The target was ribosome maturation factor RimP from a Marinimicrobia bacterium.

Target sequence: MNKITQIVENYLSSDLILMDISENTRGNSIRVVIDAERPVTLDDTTTLSKKLRNDDELDIRFPDGFRLEVTTPGLNKALESPFQFRKNIDRKIKITFSNGDGTQTTKGTLIDANDTCVFIKENGQEFSLRYDQINSAKVIISFN

Starting nanobody, numbered sequentially along the chain: EVQLVESGGGLVQAGGSLRLSCVASGITIGNFLMAWYRQPPGNERDWVATIGYVQTEYADSVKGRFTVSRDNAKNTLYLQMNSLEPEDTATYYCWDERRQIWGQGTLVTVSS

Computed backbone of the complex, before any changes:
């Protein structure tokens, strides 16, 4: 069990989820990625940063100090967990899924998601996909 | 406002057939994931069949005998049950995954 991961998890509020943690040994740096079903606020990241800055075990591990980044996932992150879909309801998504003997890609509006499946509307048709049918999904980011 | 109402249950002899209906109101069933479950007397609810957008699935105990289908014009889910056995005796329930609601159930009794 990674000790830095345990330290970060001990400081997380119950509604925050640790998505990734990385340590760069060359630069004495730690990067922590958090998310939540609700919007993550500046207060969430600032509070976790202050707690990690004051942790005695990190002070011992990095006696000359360390750089700390607490951030959220980027916009192009693939949707994998049910909570990621739930926070993107009403967004347009590109989804690739298994349809028996092959795969199919579609673009539609994510209208709902639960722990079993996502619910999509495309061209007036509404349908469900189970998560085990989904190969990949991303929010469509419109620049045009 | 949102309801699922099953019908079509009854008493049938072994080897017989029944067709169950589940009429939805307050929602359009579309191509959303729906399922049939059954609860034998004194037992827990068991999964029977699922109908999704592109595929259907059946419990091993009913494969080849039961067929799930839907008619979107009538907003109705069906379960065609053939070659009924006494072990199929149960209250049958319709399930809608999106609203996570059950119907009231319809009793099927298969006599030996």
């Amino acid at each position: 069990m990674n000790k830095i991961t345990q330290i970060v998890e001990n400081y997380l509020s119950s509604d925050l989820i640790l998505m990734d943690i990385s340590e760069n040994t060359r630069g004495n740096s730690i990067r922590v990625v958090i998310d939540a079903e609700r919007p993550v606020t500046l207060d969430d990241t600032t509070t976790l940063s202050k707690k990690l800055r004051n942790d005695d075990e990190l002070d011992i591990r990095f006696p000359d100090g360390f750089r700390l980044e607490v951030t959220t996932p980027g916009l192009n992150k693939a949707l994998e967990s049910p909570f990621q879909f739930r926070k993107n309801i009403d967004r347009k998504i590109k989804i690739t899924f298994s349809n028996g003997d092959g795969t199919q890609t579609t673009k539609g509006t994510l209208i709902d998601a639960n722990d079993t499946c996502v619910f999509i509307k495309e061209n007036g048709q509404e349908f469900s996909l189970r998560y085990d049918q989904i190969n990949s999904a991303k929010v469509i980011i419109s620049f045009n | 406002e949102v309801q699922l109402v099953e019908s079509g249950g009854g008493l049938v002899q072994a080897g017989g057939s029944l067709r169950l209906s589940c009429v939805a109101s307050g929602i359009t069933i579309g191509n959303f994931l729906m399922a049939w479950y059954r609860q034998p007397p004194g037992n827990e609810r068991d999964w029977v069949a699922t109908i999704g957008y592109v595929q259907t699935e059946y419990a091993d105990s009913v494969k080849g005998r039961f067929t799930v289908s839907r008619d979107n014009a009538k907003n109705t889910l069906y379960l065609q049950m053939n070659s009924l056995e006494p072990e199929d005796t149960a209250t049958y329930y319709c399930w809608d995954e999106r609203r996570q609601i059950w119907g009231q159930g319809t009793l099927v009794t298969v006599s030996s």

All structures here were computed, so every effect on binding is a prediction rather than a measurement.

The first variant combined G52D and Q100P and was predicted to bind far more weakly than the starting nanobody, which remained the incumbent. Binder Gly52 in CDR2 had made no lasting contact, and Gln100 in CDR3 had only grazed target Asn114. The variant could not be placed reliably on the target, which those sparse contacts did not explain.

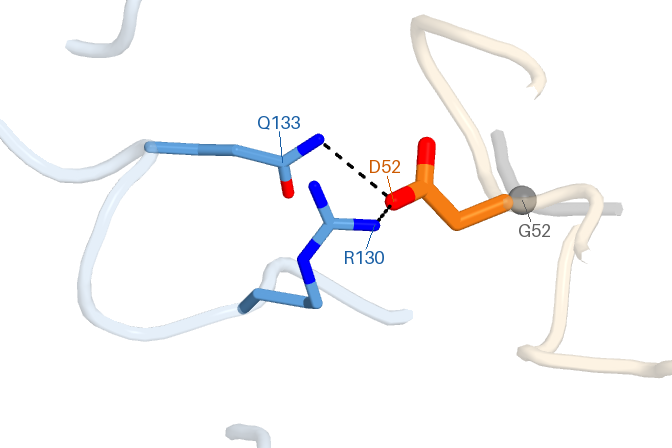
G52D near target Arg130 and Gln133, with the old side chain in gray, the new one in orange and target residues in blue. Dashes in these pictures mark polar contacts in a single prediction; the text goes by what most predictions agree on, which may be fewer bonds.

E97D came out ahead in the prediction and became the incumbent. Binder Glu97 in CDR3 had hydrogen-bonded to the target loop residues Asn114 and Thr116 while resting against Thr116. Aspartate kept these contacts and added a backbone hydrogen bond with Asn114, and binder Phe32 gained contact with target Ser128. The shorter side chain may have let the loops sit closer while preserving the carboxylate as an acceptor.

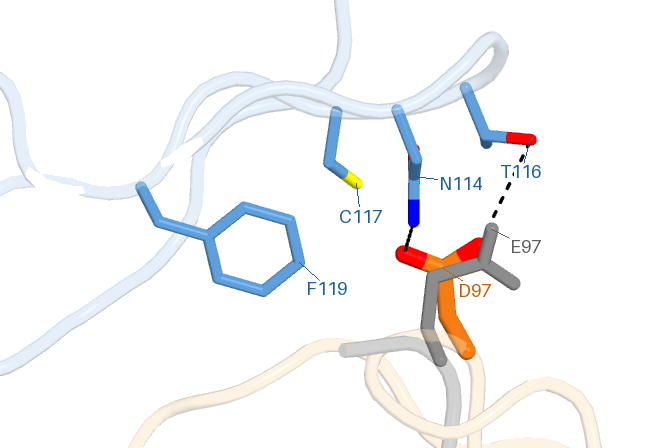
E97D with target Asn114, Thr116, Cys117 and Phe119.

L33D with Q100D was computed to be strongly unfavorable and was discarded. Binder Leu33 in CDR1 had lain against target Cys117 and Arg130 and formed a backbone hydrogen bond with Ser128, whereas binder Gln100 hardly reached the target. No dependable binding mode remained. Burying a charge in place of leucine was a plausible cost, although the two mutations were not separated.

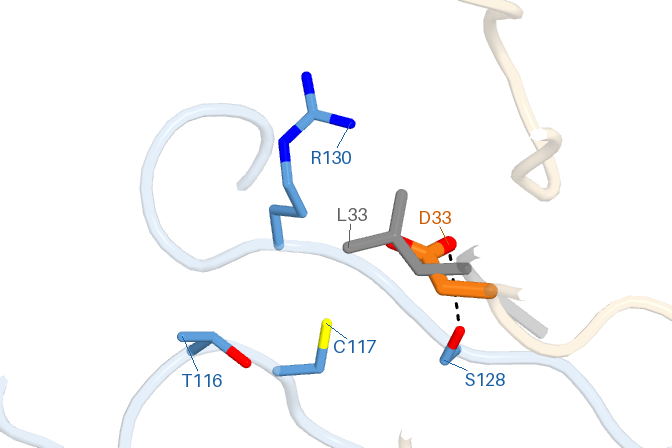
L33D with target Thr116, Cys117, Ser128 and Arg130.

Pairing N31T with Y53D was expected to hurt binding severely, so the incumbent stood. Binder Asn31 had touched target Phe127 and shared a backbone-to-backbone hydrogen bond with Ser128, while binder Tyr53 had leaned on target Phe97 and Phe127. The variant's position on the target was uncertain. Aspartate is a poor partner for aromatic rings, but the branched threonine could also have disturbed the backbone pairing.

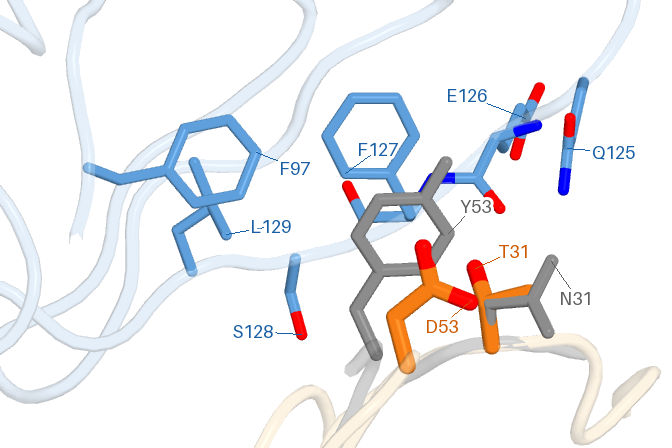
N31T and Y53D, overlaid on the earlier design's pose, near target Phe97, Phe127 and Ser128.

With V54T and R98K, the modelled interface deteriorated sharply, and neither mutation was kept. Binder Thr54 retained valine's contact with target Asn99 and gained a hydrogen bond to Gln133, but lost Phe97. Binder Lys98 still met target Phe119 but lacked arginine's salt bridge to Glu126. The salt bridge from binder Glu57 to target Arg130 also disappeared, as did the hydrogen bond from binder Asp97 to target Thr116. These losses apparently outweighed the new bond.

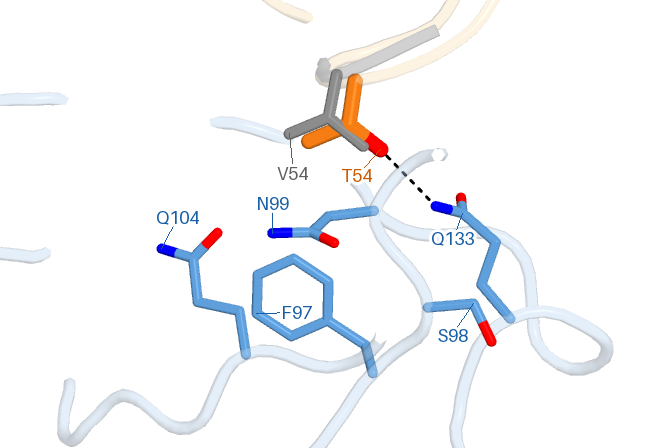
V54T with target Phe97, Asn99 and Gln133.

The variant carrying L33G and Y53F fell far behind the incumbent in the prediction and was dropped. It yielded no trustworthy complex. Glycine removed the binder side chain that had covered target Cys117 and Arg130, and may have loosened the backbone bonded to Ser128. Phenylalanine preserved the ring that had faced target Phe97 and Phe127, making it the milder change chemically, though its own effect remained unknown.

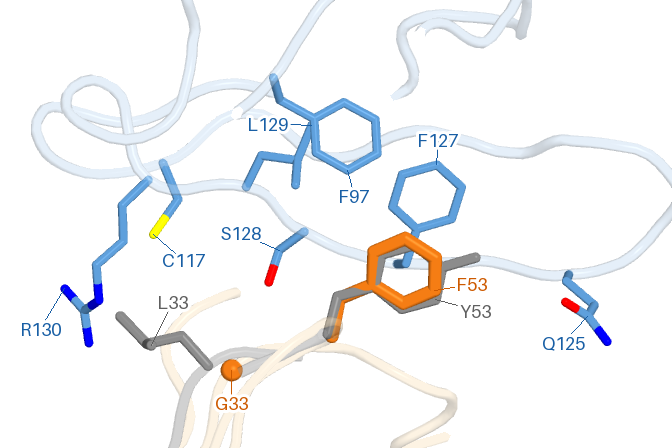
L33G and Y53F with target Phe97, Cys117, Phe127, Ser128 and Arg130.

R98M alone was predicted to weaken binding greatly and was not adopted. Binder Arg98 had combined packing against target Phe119 with a salt bridge to Glu126. Methionine offered a long nonpolar chain without the charge, and the nanobody no longer had a well-defined placement. Hydrophobic length alone therefore seemed insufficient here.

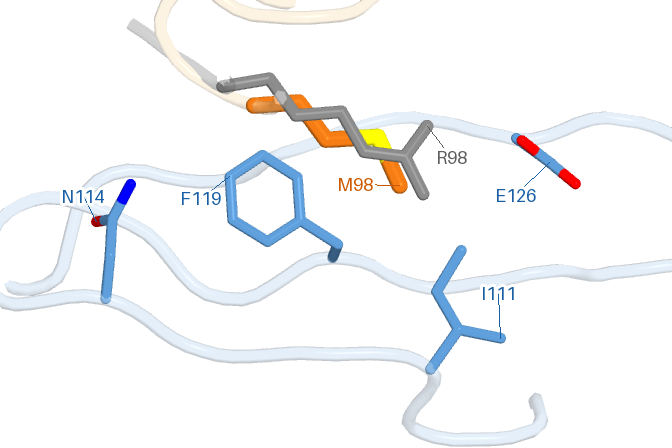
R98M with target Ile111, Asn114, Phe119 and Glu126.

T50E together with D97V was computed to be highly unfavorable, leaving the incumbent unchanged. Binder Thr50 had only brushed target Arg130, whereas binder Asp97 had hydrogen-bonded to target Asn114 and Thr116. Valine's side chain cannot form such bonds, which may have contributed. Without a credible model of the complex, the role of Glu50 could not be judged.

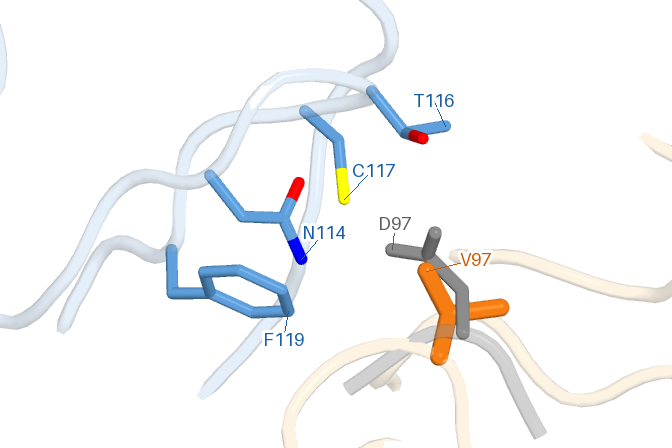
D97V with target Asn114, Thr116, Cys117 and Phe119.

The single mutation D97N came out far behind in the prediction and was set aside. Asparagine is nearly the same size as aspartate, yet no reliable arrangement against target Asn114 and Thr116 emerged. Since both glutamate and aspartate had supported an interface, this site probably favored a carboxylate, with its charge and paired acceptor oxygens, over a neutral amide.

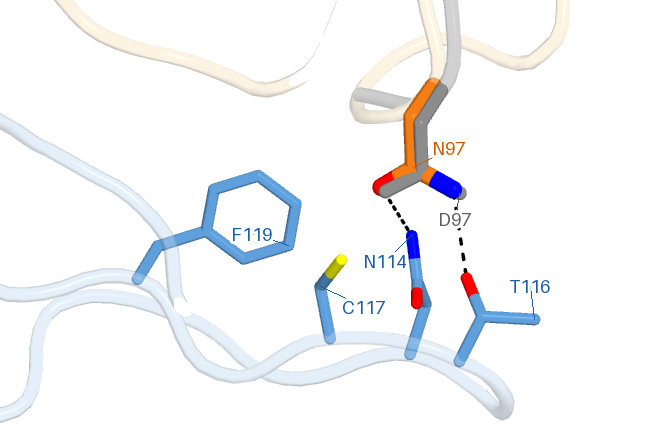
D97N with target Asn114, Thr116, Cys117 and Phe119.

R98N was expected to hurt binding badly, and arginine stayed. The variant could not be positioned with any certainty. Asparagine was probably too short to reproduce the packing against target Phe119 and could not form the salt bridge to Glu126. Alongside the methionine and lysine variants, this suggested a preference for arginine's combination of reach and a flat, charged guanidinium group.

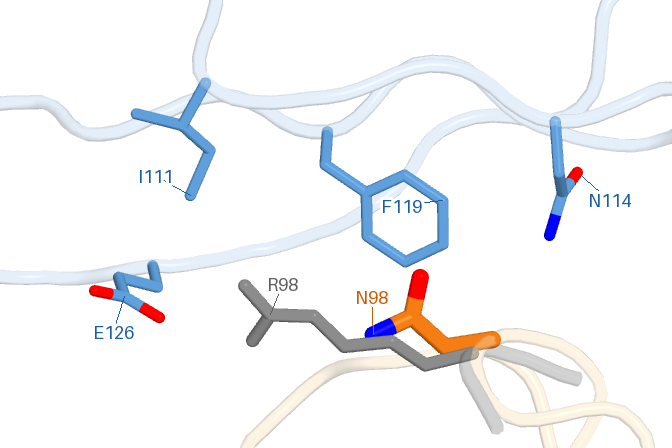
R98N, overlaid on the earlier design's pose, near target Phe119 and Glu126.

A variant with F32Y and Q55H was predicted to bind much more weakly and was rejected. Binder Phe32 had nestled among target Phe119, Glu126, Phe127 and Ser128, and binder Gln55 had hydrogen-bonded to the backbone of target Gly100. An added hydroxyl might have crowded the site around the ring, but no convincing complex was available to distinguish this from an effect of histidine.

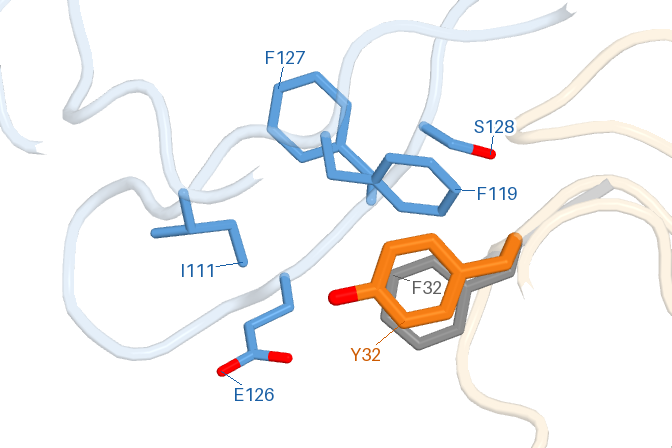
F32Y, overlaid on the earlier design's pose, near target Phe119, Glu126, Phe127 and Ser128.

With Q55G and R99K, the modelled interface improved, and both joined E97D in the incumbent. Binder Gly55 gave up the hydrogen bond to target Gly100, and binder position 99 made no persistent contact as either arginine or lysine. Direct contacts thus did not explain the gain. Neighboring Val54 did acquire a backbone hydrogen bond with target Gln133, perhaps because glycine let CDR2 adjust, but neither mutation was tested alone.

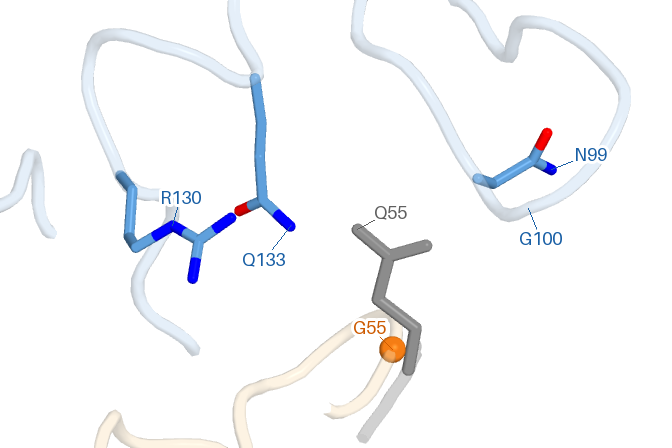
Q55G with target Asn99, Gly100, Arg130 and Gln133.

Combining F32Y and Y53D was computed to be very unfavorable, and the incumbent held. Binder Phe32 had contacted target Phe119, Glu126 and Phe127, with binder Tyr53 against target Phe97 and Phe127. Making both positions more polar left no clear binding mode, plausibly by disrupting this aromatic cluster. Each mutation had now fared poorly in two pairings, though never in isolation.

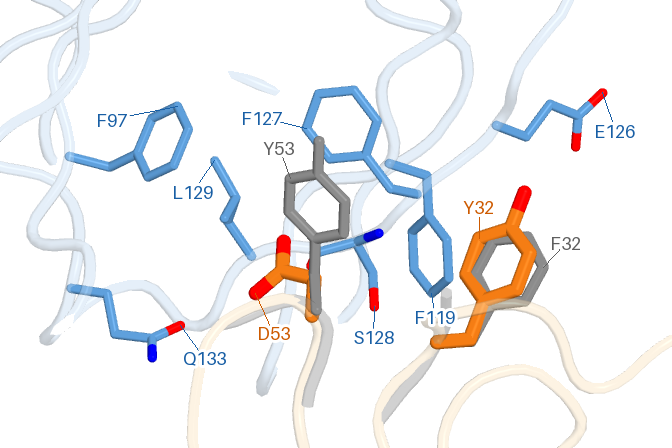
F32Y and Y53D, overlaid on the earlier design's pose, near target Phe97, Phe119 and Phe127.

The G52L and Q100P variant was predicted to bind more tightly and became the incumbent. Where glycine had made no lasting contact, binder Leu52 reached target Arg130 and Gln133, while binder Pro100 lost glutamine's faint touch on target Asn114. Binder Leu33 also released target Arg130, and binder Val54 released target Phe97. Leucine may have filled unused space along the nonpolar stems of Arg130 and Gln133. Q100P had also accompanied G52D, hinting that aspartate was the earlier problem, although the surrounding sequence had since changed.

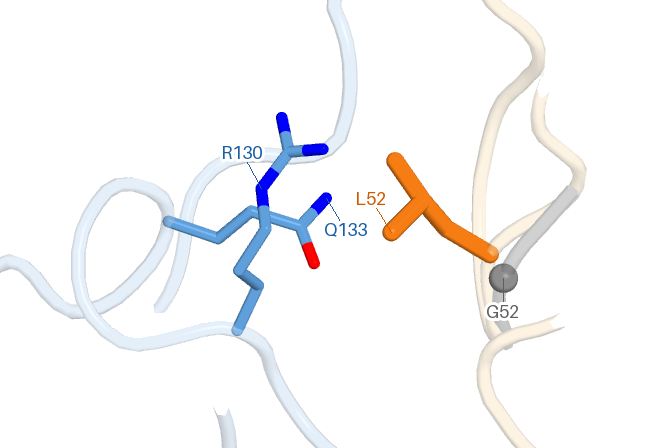
G52L with target Arg130 and Gln133.

L33Y with Y53L landed far behind in the prediction and was not carried forward. Binder Leu33 had contacted target Cys117 and made a backbone hydrogen bond with Ser128, while binder Tyr53 had spanned target Phe97, Phe127 and Leu129. The variant found no dependable fit. Tyrosine may have been too bulky at 33, or leucine too small to replace the ring at 53.

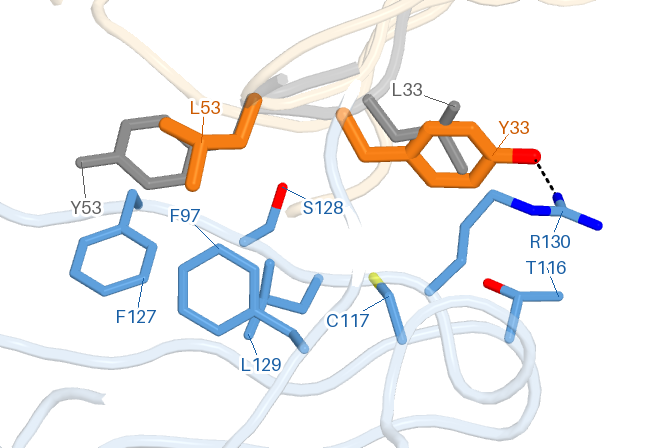
L33Y and Y53L with target Phe97, Cys117, Phe127, Ser128 and Leu129.

The best design overall carried G52L, Q55G, E97D, R99K and Q100P. It came out far ahead of the starting nanobody in the prediction, with a confidently modelled interface.

Final sequence: EVQLVESGGGLVQAGGSLRLSCVASGITIGNFLMAWYRQPPGNERDWVATILYVGTEYADSVKGRFTVSRDNAKNTLYLQMNSLEPEDTATYYCWDDRKPIWGQGTLVTVSS

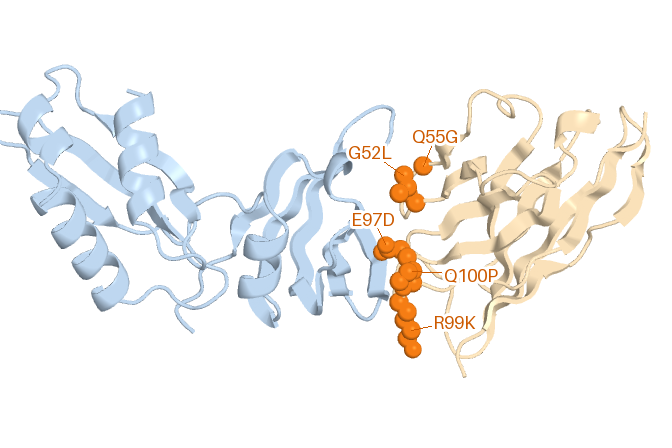
The whole final complex, with the target in pale blue, the binder in pale orange and side chains that differ from the start as orange spheres.

The predictions favored a binder whose Asn31 and Leu33 made backbone hydrogen bonds to the target strand at Ser128, with binder Phe32 and Tyr53 laying aromatic rings against target Phe97, Phe119 and Phe127. In CDR2, the preferred design placed aliphatic Leu52 and Val54 by target Arg130, Gln133 and Asn99, followed by a flexible Gly55 and an acidic Glu57 paired with target Arg130. The clearest evidence came from single mutations in CDR3, which favored a short carboxylate at 97, facing target Asn114 and Thr116, and arginine at 98, against target Phe119, even though its salt bridge was absent from the final model.

The predictions argued against neutral replacements at binder positions 97 and 98. With less certainty, because the mutations came in pairs, they also discouraged aspartate at 33, 52 or 53, large size changes at 33, an added hydroxyl at 32 and loss of the ring at 53.